The target was a bacterial antitoxin: MRENEIVLDVLQSIRTAAVRILKKMEAIHSPADFDATEENKDSLDVICMQLTGIGEGLKQIDKLTDGRLLDGYPEVDWKGLKGVRDVIAHQYFSISTEAVYDACRKDIPALMAAVEKIIRDKC

The starting binder was a nanobody, numbered sequentially along its chain: EVKLVESGGGLVQPGGSLRLSCAASGSTPSMLMMGWYRQTPGKQRDLVADIRGSESPYYGDSVKGRFTISRDNTKNTVYLQMNSLKPEDTAVYYCYGISDDANSYWGQGTQVTVSS

Predicted starting complex, target first:
């Protein structure tokens, strides 16, 4: 598979993950809401899985493009999004709901817009 | 086609106030959220504030207590009241929205300059 095809596939997966996060966040209005119901606790688990996948996908894109693709879109905190994955991956039994909430509210909208633009530009 | 159009930017002295507004032009889908990012040249866009529905605001740390976001859901219009402005608030401010069907929209940006 050509490098460009792999990068586009990863970008589509990242967009799908971001959309799932936005849908799960509809009932979440503060970090404390993640603990309010069993449904919201389940949503936290889904969101964390999607954030992990986004971080891994972004690292793969950087590896395939020598960091040059994402650097062209400075409107996104790429380092922060990759950093949320590292926190989740290194903290067994403990997840900061504040960090998850901030990533979802602060970074996911900009990520979606940037991924859509990259896909459009590369097609 | 939906376009978000910002207004209200300009030059203001430190300690002053500005009110930004952003409205969709054309046939506008229902918006899950609307908000504002800002960007200085060569830097990442920083979240200023956004609001989901009419009562779920979120603010970046650097603007809490100084800026207030509000939304007119009937018109897909969002407002940002910026008080106690500082030189560090100088940036291009971009309106954004995410529709209920998860499409994202960005405005062209409006310049805010805070200098004496």
């Amino acid at each position: 598979m050509r490098e460009n095809e792999i990068v586009l596939d990863v970008l589509q997966s990242i967009r799908t993950a971001a959309v799932r996060i936005l849908k799960k966040m509809e009932a979440i209005h503060s970090p404390a809401d993640f603990d309010a119901t069993e449904e919201n606790k389940d949503s936290l688990d889904v969101i964390c899985m999607q954030l992990t996948g986004i971080g891994e996908g972004l690292k793969q894109i950087d590896k395939l493009t020598d960091g040059r693709l994402l650097d062209g879109y400075p409107e996104v905190d790429w380092k922060g999004l990759k950093g949320v994955r590292d926190v989740i991956a290194h903290q067994y039994f403990s997840i900061s709901t504040e960090a998850v909430y901030d990533a979802c509210r602060k970074d996911i909208p900009a990520l979606m817009a940037a991924v859509e633009k990259i896909i459009r530009d590369k097609c | 086609e939906v376009k978000l159009v910002e207004s209200g930017g300009g030059l203001v002295q430190p300690g002053g106030s500005l009110r930004l507004s952003c409205a969709a032009s054309g046939s506008t889908p229902s918006m899950l959220m609307m908000g504002w990012y800002r960007q200085t040249p060569g830097k990442q866009r920083d979240l200023v504030a956004d609001i989901r529905g009419s009562e779920s605001p979120y603010y970046g740390d650097s603007v809490k207590g100084r800026f207030t976001i509000s939304r007119d859901n009937t018109k897909n219009t969002v407002y940002l009241q910026m008080n106690s402005l500082k030189p560090e608030d100088t940036a291009v401010y971009y309106c954004y929205g995410i529709s209920d069907d998860a499409n994202s929209y960005w405005g062209q940006g409006t310049q805010v300059t805070v200098s004496s």

All structures were computed, and the effects on binding are predictions that have not been tested experimentally.

## Trial 1: Arg52Tyr/Pro57Thr

In the binder's CDR2 loop, Arg52 hydrogen-bonded to target Met25, Ile28 and His29 and lay against the like-charged Arg105, which Pro57 only grazed. Predicted binding was essentially unchanged, so the parent sequence stayed. Tyr52 packed against target Leu22, Met25 and Arg105, perhaps offsetting the lost hydrogen bonds with nonpolar contact and less repulsion.

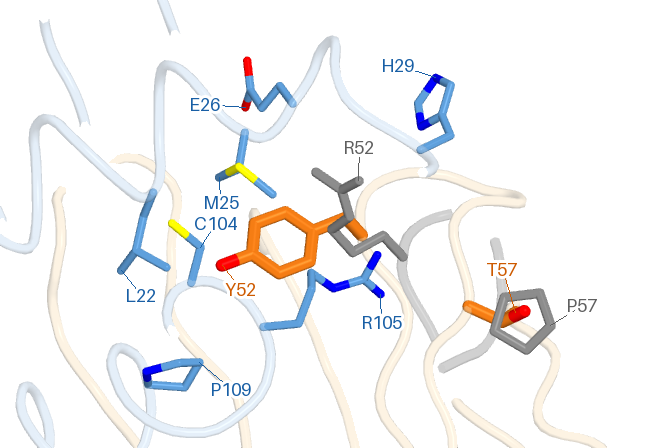
Arg52Tyr/Pro57Thr near target Leu22, Met25 and Arg105, with old side chains gray, new ones orange and target residues blue. Dashes in these pictures mark polar contacts in a single prediction; the text follows the consensus of the predictions, so the two can differ.

## Trial 2: Ile51Phe/Tyr58Met

In CDR2, Ile51 brushed target Arg105, while Tyr58 lay against Tyr101, Asp102 and Arg105 and hydrogen-bonded to Asp102. A large predicted loss ruled the pair out. No reliable complex emerged. Methionine lacks tyrosine's ring and hydroxyl, although a bulkier residue 51 might also have distorted the loop.

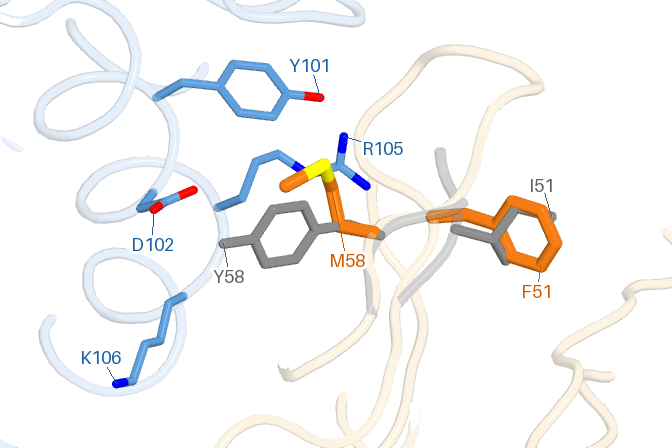
Ile51Phe/Tyr58Met overlaid on the parent pose, near target Tyr101, Asp102 and Arg105.

## Trial 3: Met33Leu/Gly53Ser

Met33 in CDR1 rested on target Pro109, and Gly53 in CDR2 had no stable contact. The pair gave a predicted gain and entered the parent sequence. Leu33 kept the Pro109 contact, while Ser53 added a hydrogen bond to target Glu26. A small hydroxyl donor suits a carboxylate, but either substitution could have contributed.

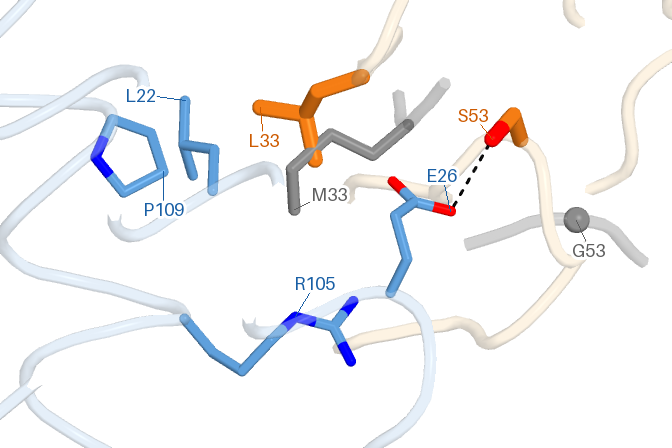
Met33Leu/Gly53Ser near target Glu26 and Pro109.

## Trial 4: Pro57Thr/Ser104Ala

Pro57 skimmed target Arg105, and Ser104 in CDR3 hydrogen-bonded to target Glu116 through both backbone and side chain. The result was a predicted loss, and neither substitution was kept. Thr57 formed a backbone hydrogen bond to Arg105, but Ala104 merely touched Glu116. Since Thr57 had been tolerated in trial 1, the lost bonds to Glu116 were the likelier cause.

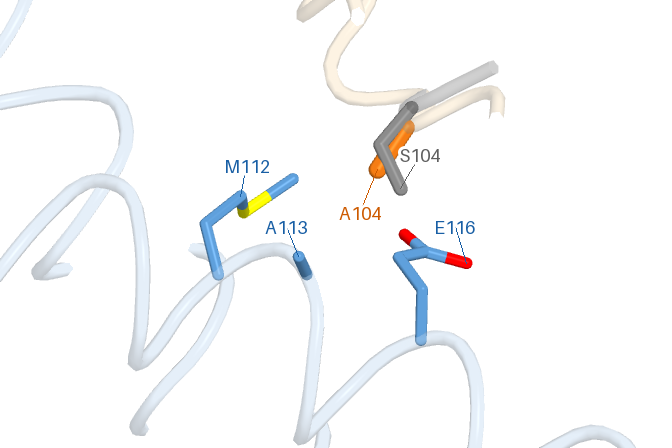
Ser104Ala near target Ala113 and Glu116.

## Trial 5: Leu32Asn/Ala102Glu

Leu32 in CDR1 packed against target Lys23. Ala102 in CDR3 touched target Val19, and its backbone hydrogen-bonded to Arg15. The variant was discarded after a large predicted loss. It could not be docked with confidence, possibly because polar groups had replaced two nonpolar contacts with the target helix.

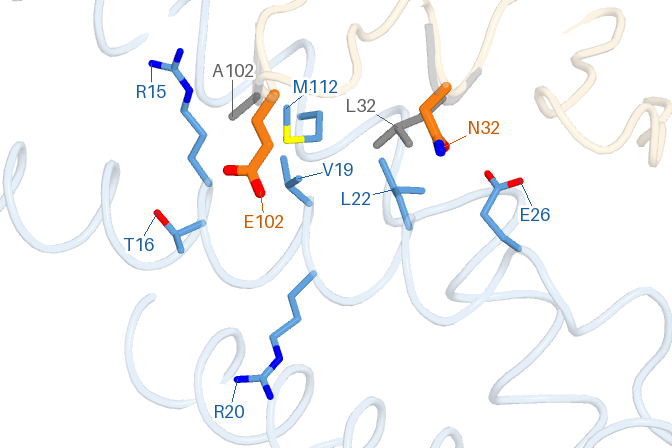
Leu32Asn/Ala102Glu overlaid on the parent pose, near target Arg15, Val19 and Leu22.

## Trial 6: Leu32Asn/Tyr96Trp

Leu32 lay on target Lys23, while Tyr96 in CDR3 touched target Ala113 and hydrogen-bonded to the Pro109 backbone. This pair also brought a large predicted loss and was dropped. The binding mode was again uncertain. Asn32 was the common suspect, though tryptophan also adds bulk and lacks tyrosine's hydroxyl.

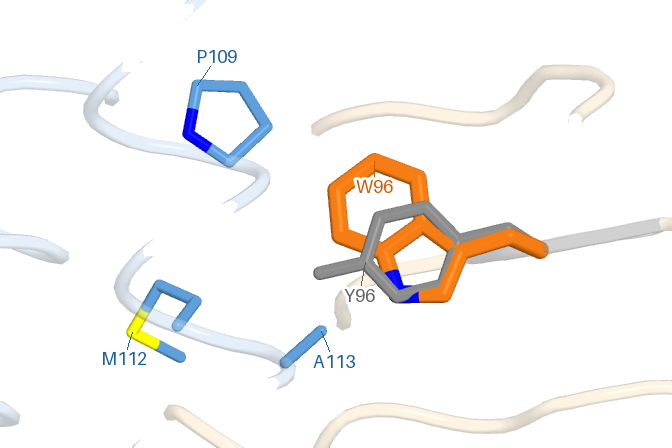
Tyr96Trp overlaid on the parent pose, near target Pro109, Met112 and Ala113.

## Trial 7: Asp100Gln/Ser104Asn

In CDR3, the Asp100 backbone hydrogen-bonded to target Lys23, and Ser104 bonded to target Glu116. Predicted binding held level, leaving the parent sequence in place. Gln100 made only glancing contact, but Asn104 bonded to Glu116 and the target's Met112 backbone. Together with trial 4, this suggested that position 104 benefited from a hydrogen-bond donor.

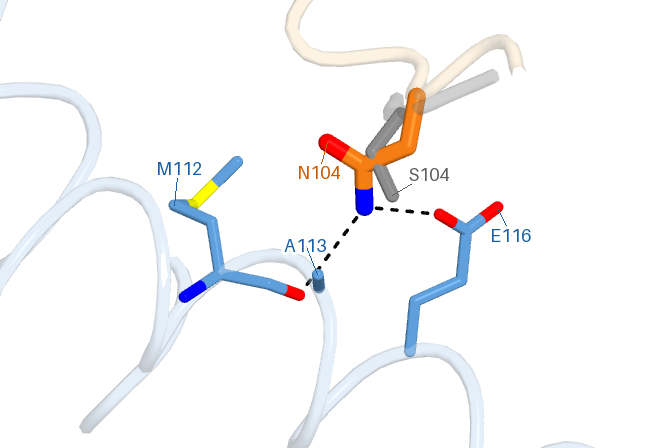
Ser104Asn near target Met112 and Glu116.

## Trial 8: Thr28Ile/Leu33Gln/Arg52Leu

The binder's Thr28, in CDR1, had no lasting contact, and Leu33 touched target Pro109. Arg52 bonded to the target backbone at Met25 and Ile28, close to Arg105. A predicted gain carried all three substitutions forward. Leu52 packed against Met25 and Arg105, Gln33 touched target Leu22, and binder Ser54 gained a bond to the Glu26 backbone; position 28 stayed unengaged. Relief of charge repulsion may have helped, although removing Arg52 had brought no net benefit in trial 1.

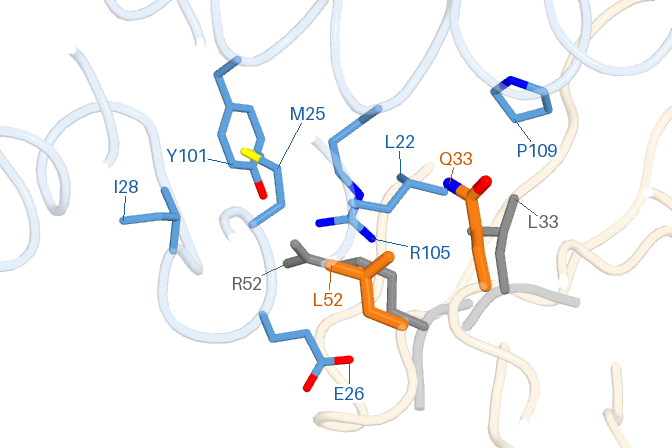
Leu33Gln/Arg52Leu near target Leu22, Met25, Arg105 and Pro109.

## Trial 9: Ile51Gln/Ser54Thr

Ile51 hardly reached target Arg105, whereas Ser54 in CDR2 lay against target Glu26 and bonded to its backbone. The predicted loss was large, and the parent sequence stood. Gln51 remained peripheral, Thr54 had no stable contact, and binder Ser53 lost its bond to Glu26. Either a branched residue 54 or a polar residue 51 could have displaced the loop.

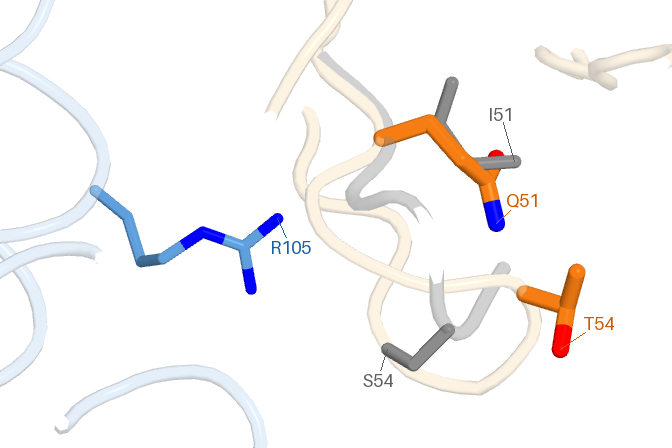
Ile51Gln/Ser54Thr near target Arg105, with the parent binder overlaid on the new pose.

## Trial 10: Ile51Val/Ser53Asn/Asp101Arg

Ile51 grazed target Arg105, Ser53 bonded to target Glu26, and Asp101 in CDR3 had no regular partner. The three were rejected with a large predicted loss. Asn53 bonded to the Glu26 backbone, but binder Ser54 lost its own bond there; Val51 and Arg101 made little or no contact. Every replacement of Ile51 had accompanied a large loss, hinting at a role in supporting CDR2.

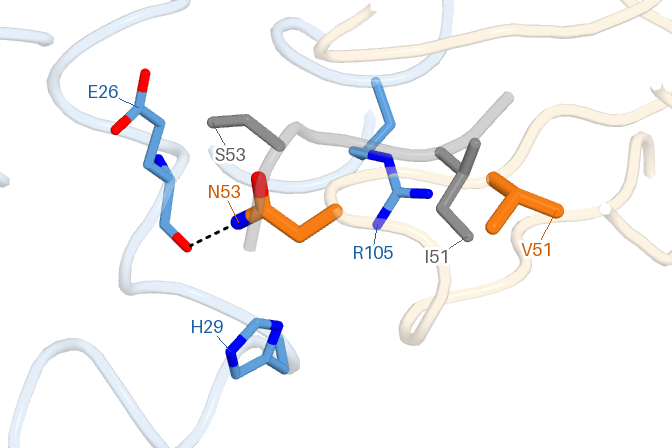
Ile51Val/Ser53Asn near target Glu26, His29 and Arg105.

## Trial 11: Leu32Gln/Ala102Arg

Leu32 covered target Leu22 and Lys23, and the Ala102 backbone bonded to target Arg15. A large predicted loss followed, so neither substitution was retained. Gln32 bonded to the Leu22 backbone, and Arg102 formed a salt bridge with target Glu26, but binder Ser53 and Ser54 both lost their bonds to that residue. The new polar contacts apparently could not repay the disruption of existing ones.

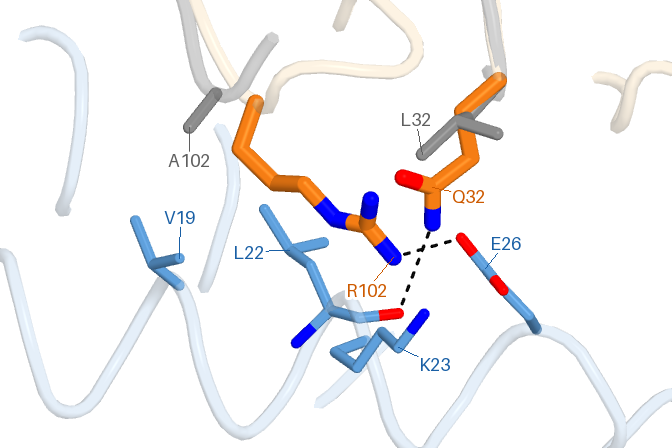
Leu32Gln/Ala102Arg near target Leu22, Lys23 and Glu26, with the parent binder overlaid on the new pose.

## Trial 12: Pro29Phe/Gln33Leu

In CDR1, Pro29 made no consistent contact, and Gln33 touched target Leu22. The pair produced a large predicted gain and was adopted into the parent sequence. Leu33 returned to target Pro109, while binder Leu32, Leu52 and Ser54 added contacts with Glu26. Phe29 had no steady partner. Leucine suits a nonpolar proline ring, but Phe29 may have helped indirectly by reshaping CDR1.

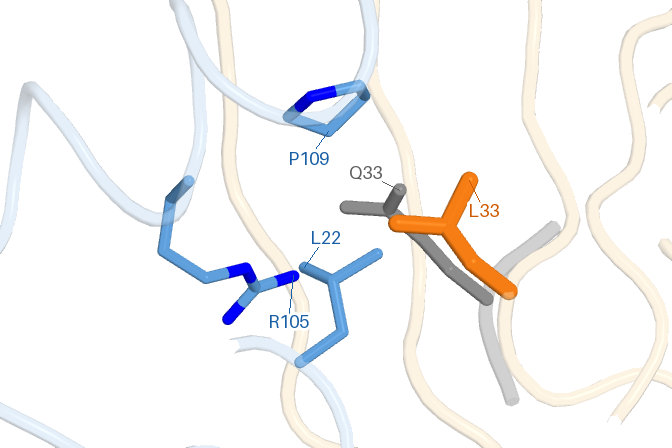
Gln33Leu near target Leu22, Arg105 and Pro109.

## Trial 13: Ser56Leu/Tyr58Leu/Ala102Ser

Ser56 in CDR2 hydrogen-bonded to target His29 and Arg105. Tyr58 bonded to target Asp102 and lay against Tyr101, Arg105 and Lys106, while Ala102 contacted target Arg15 and Val19. The combination showed a predicted loss and was set aside. Leu56 kept only a backbone bond and packing with Arg105, Leu58 touched only Lys106, and Ser102 lost Val19. Removing two hydroxyls from this polar patch probably contributed.

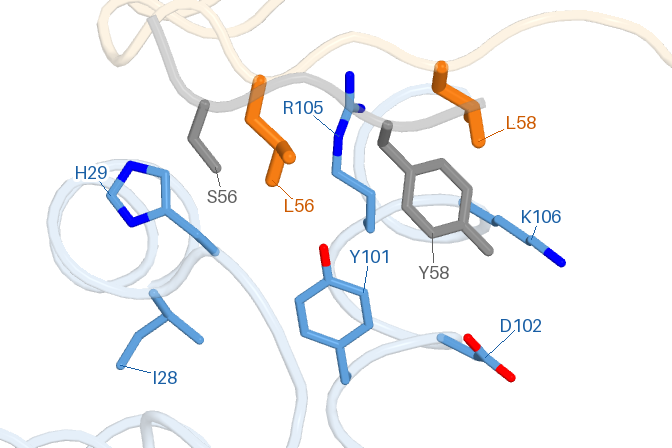
Ser56Leu/Tyr58Leu near target His29, Asp102, Arg105 and Lys106.

## Trial 14: Leu32Phe/Tyr58Leu

Leu32 nestled against target Leu22, Lys23 and Glu26, and Tyr58 spanned target Tyr101, Asp102, Arg105 and Lys106. With a large predicted loss, the pair went no further. No dependable pose was found. Leu58 had accompanied a smaller loss in trial 13, suggesting that position 32 required leucine's shape as well as its nonpolar character.

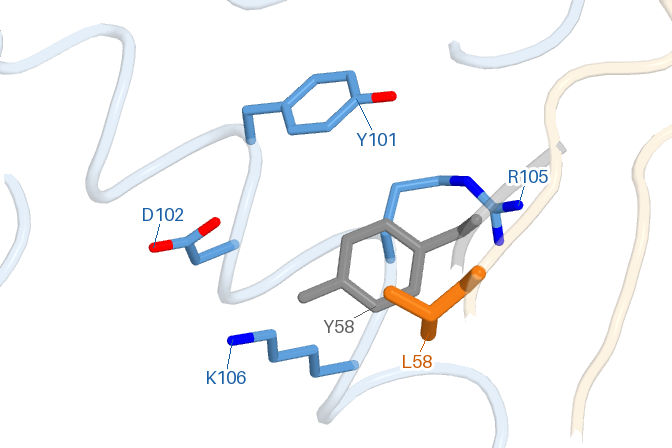
Tyr58Leu near target Tyr101, Asp102, Arg105 and Lys106.

## Trial 15: Pro57Thr/Asp100Tyr

Pro57 lightly touched target Tyr101 and Arg105, and the Asp100 backbone bonded to target Lys23. The prediction barely moved, and the parent sequence was retained. Thr57 stayed marginal, while Tyr100 packed against Lys23 and bonded to target Glu26. Binder Ser54 lost bonds to Glu26, so one partner may simply have replaced another.

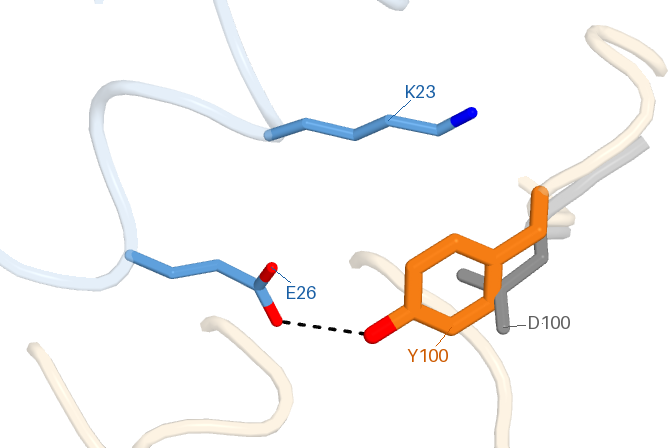
Asp100Tyr near target Lys23 and Glu26.

## Trial 16: Ser54Trp/Tyr96Asp

Ser54 made several hydrogen bonds to target Glu26, and Tyr96 packed against target Pro109 and Ala113 while bonding to their backbones. These substitutions led to a large predicted loss and were not kept. The complex could not be modeled confidently. Tryptophan may have crowded the Glu26 site, while aspartate probably could neither reach the backbone nor cover the nonpolar surface.

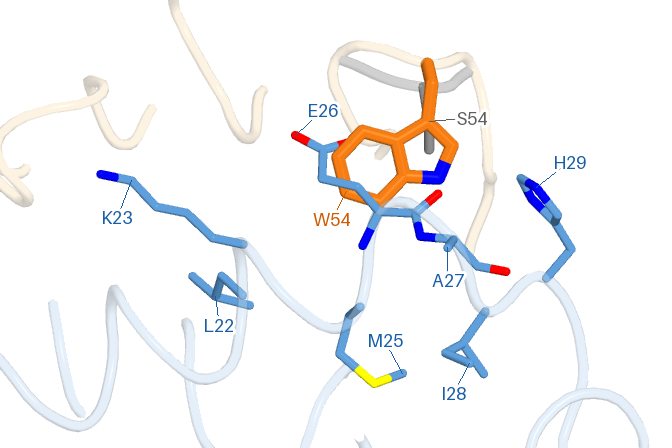
Ser54Trp overlaid on the parent pose, near target Met25, Glu26 and His29.

## The resulting design

The best design came from trial 12. It carried Thr28Ile/Pro29Phe/Met33Leu/Arg52Leu/Gly53Ser and showed a large predicted gain over the start, with a confidently modeled interface.

Its sequence was: EVKLVESGGGLVQPGGSLRLSCAASGSIFSMLLMGWYRQTPGKQRDLVADILSSESPYYGDSVKGRFTISRDNTKNTVYLQMNSLKPEDTAVYYCYGISDDANSYWGQGTQVTVSS

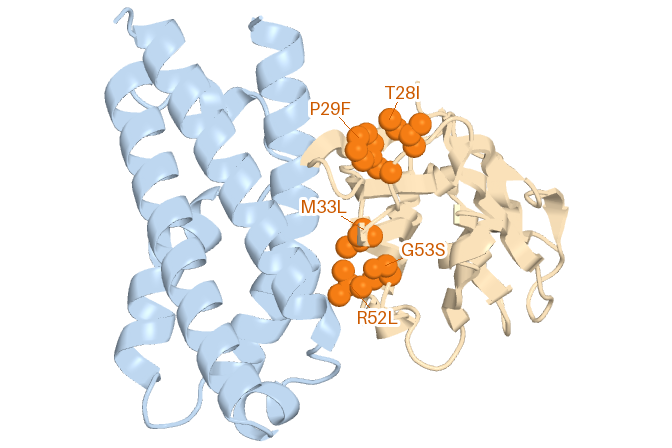
The final complex, with the target pale blue, the binder pale orange and side chains differing from the start as orange spheres.

The predictions favored leucines at binder positions 32, 33 and 52, covering target Leu22 and Lys23, Pro109, and Met25, respectively. Small hydroxyl side chains suited the polar sites, with Ser53 and Ser54 holding target Glu26 and Ser56 meeting His29 and Arg105. Binder Asp50, never varied, formed a salt bridge with Arg105. Tyrosines at 58 and 96 combined packing with hydrogen bonding around target Asp102 and Pro109. Positions 57 and 100 were tolerant, and a donor appeared useful at 104.

The predictions argued against replacing binder Leu32, Ile51, Tyr58 or Tyr96, enlarging Ser54, charging position 102, or adding contacts at the expense of the serine bonds to Glu26. Because substitutions were always made in combination, each of these preferences remained an inference.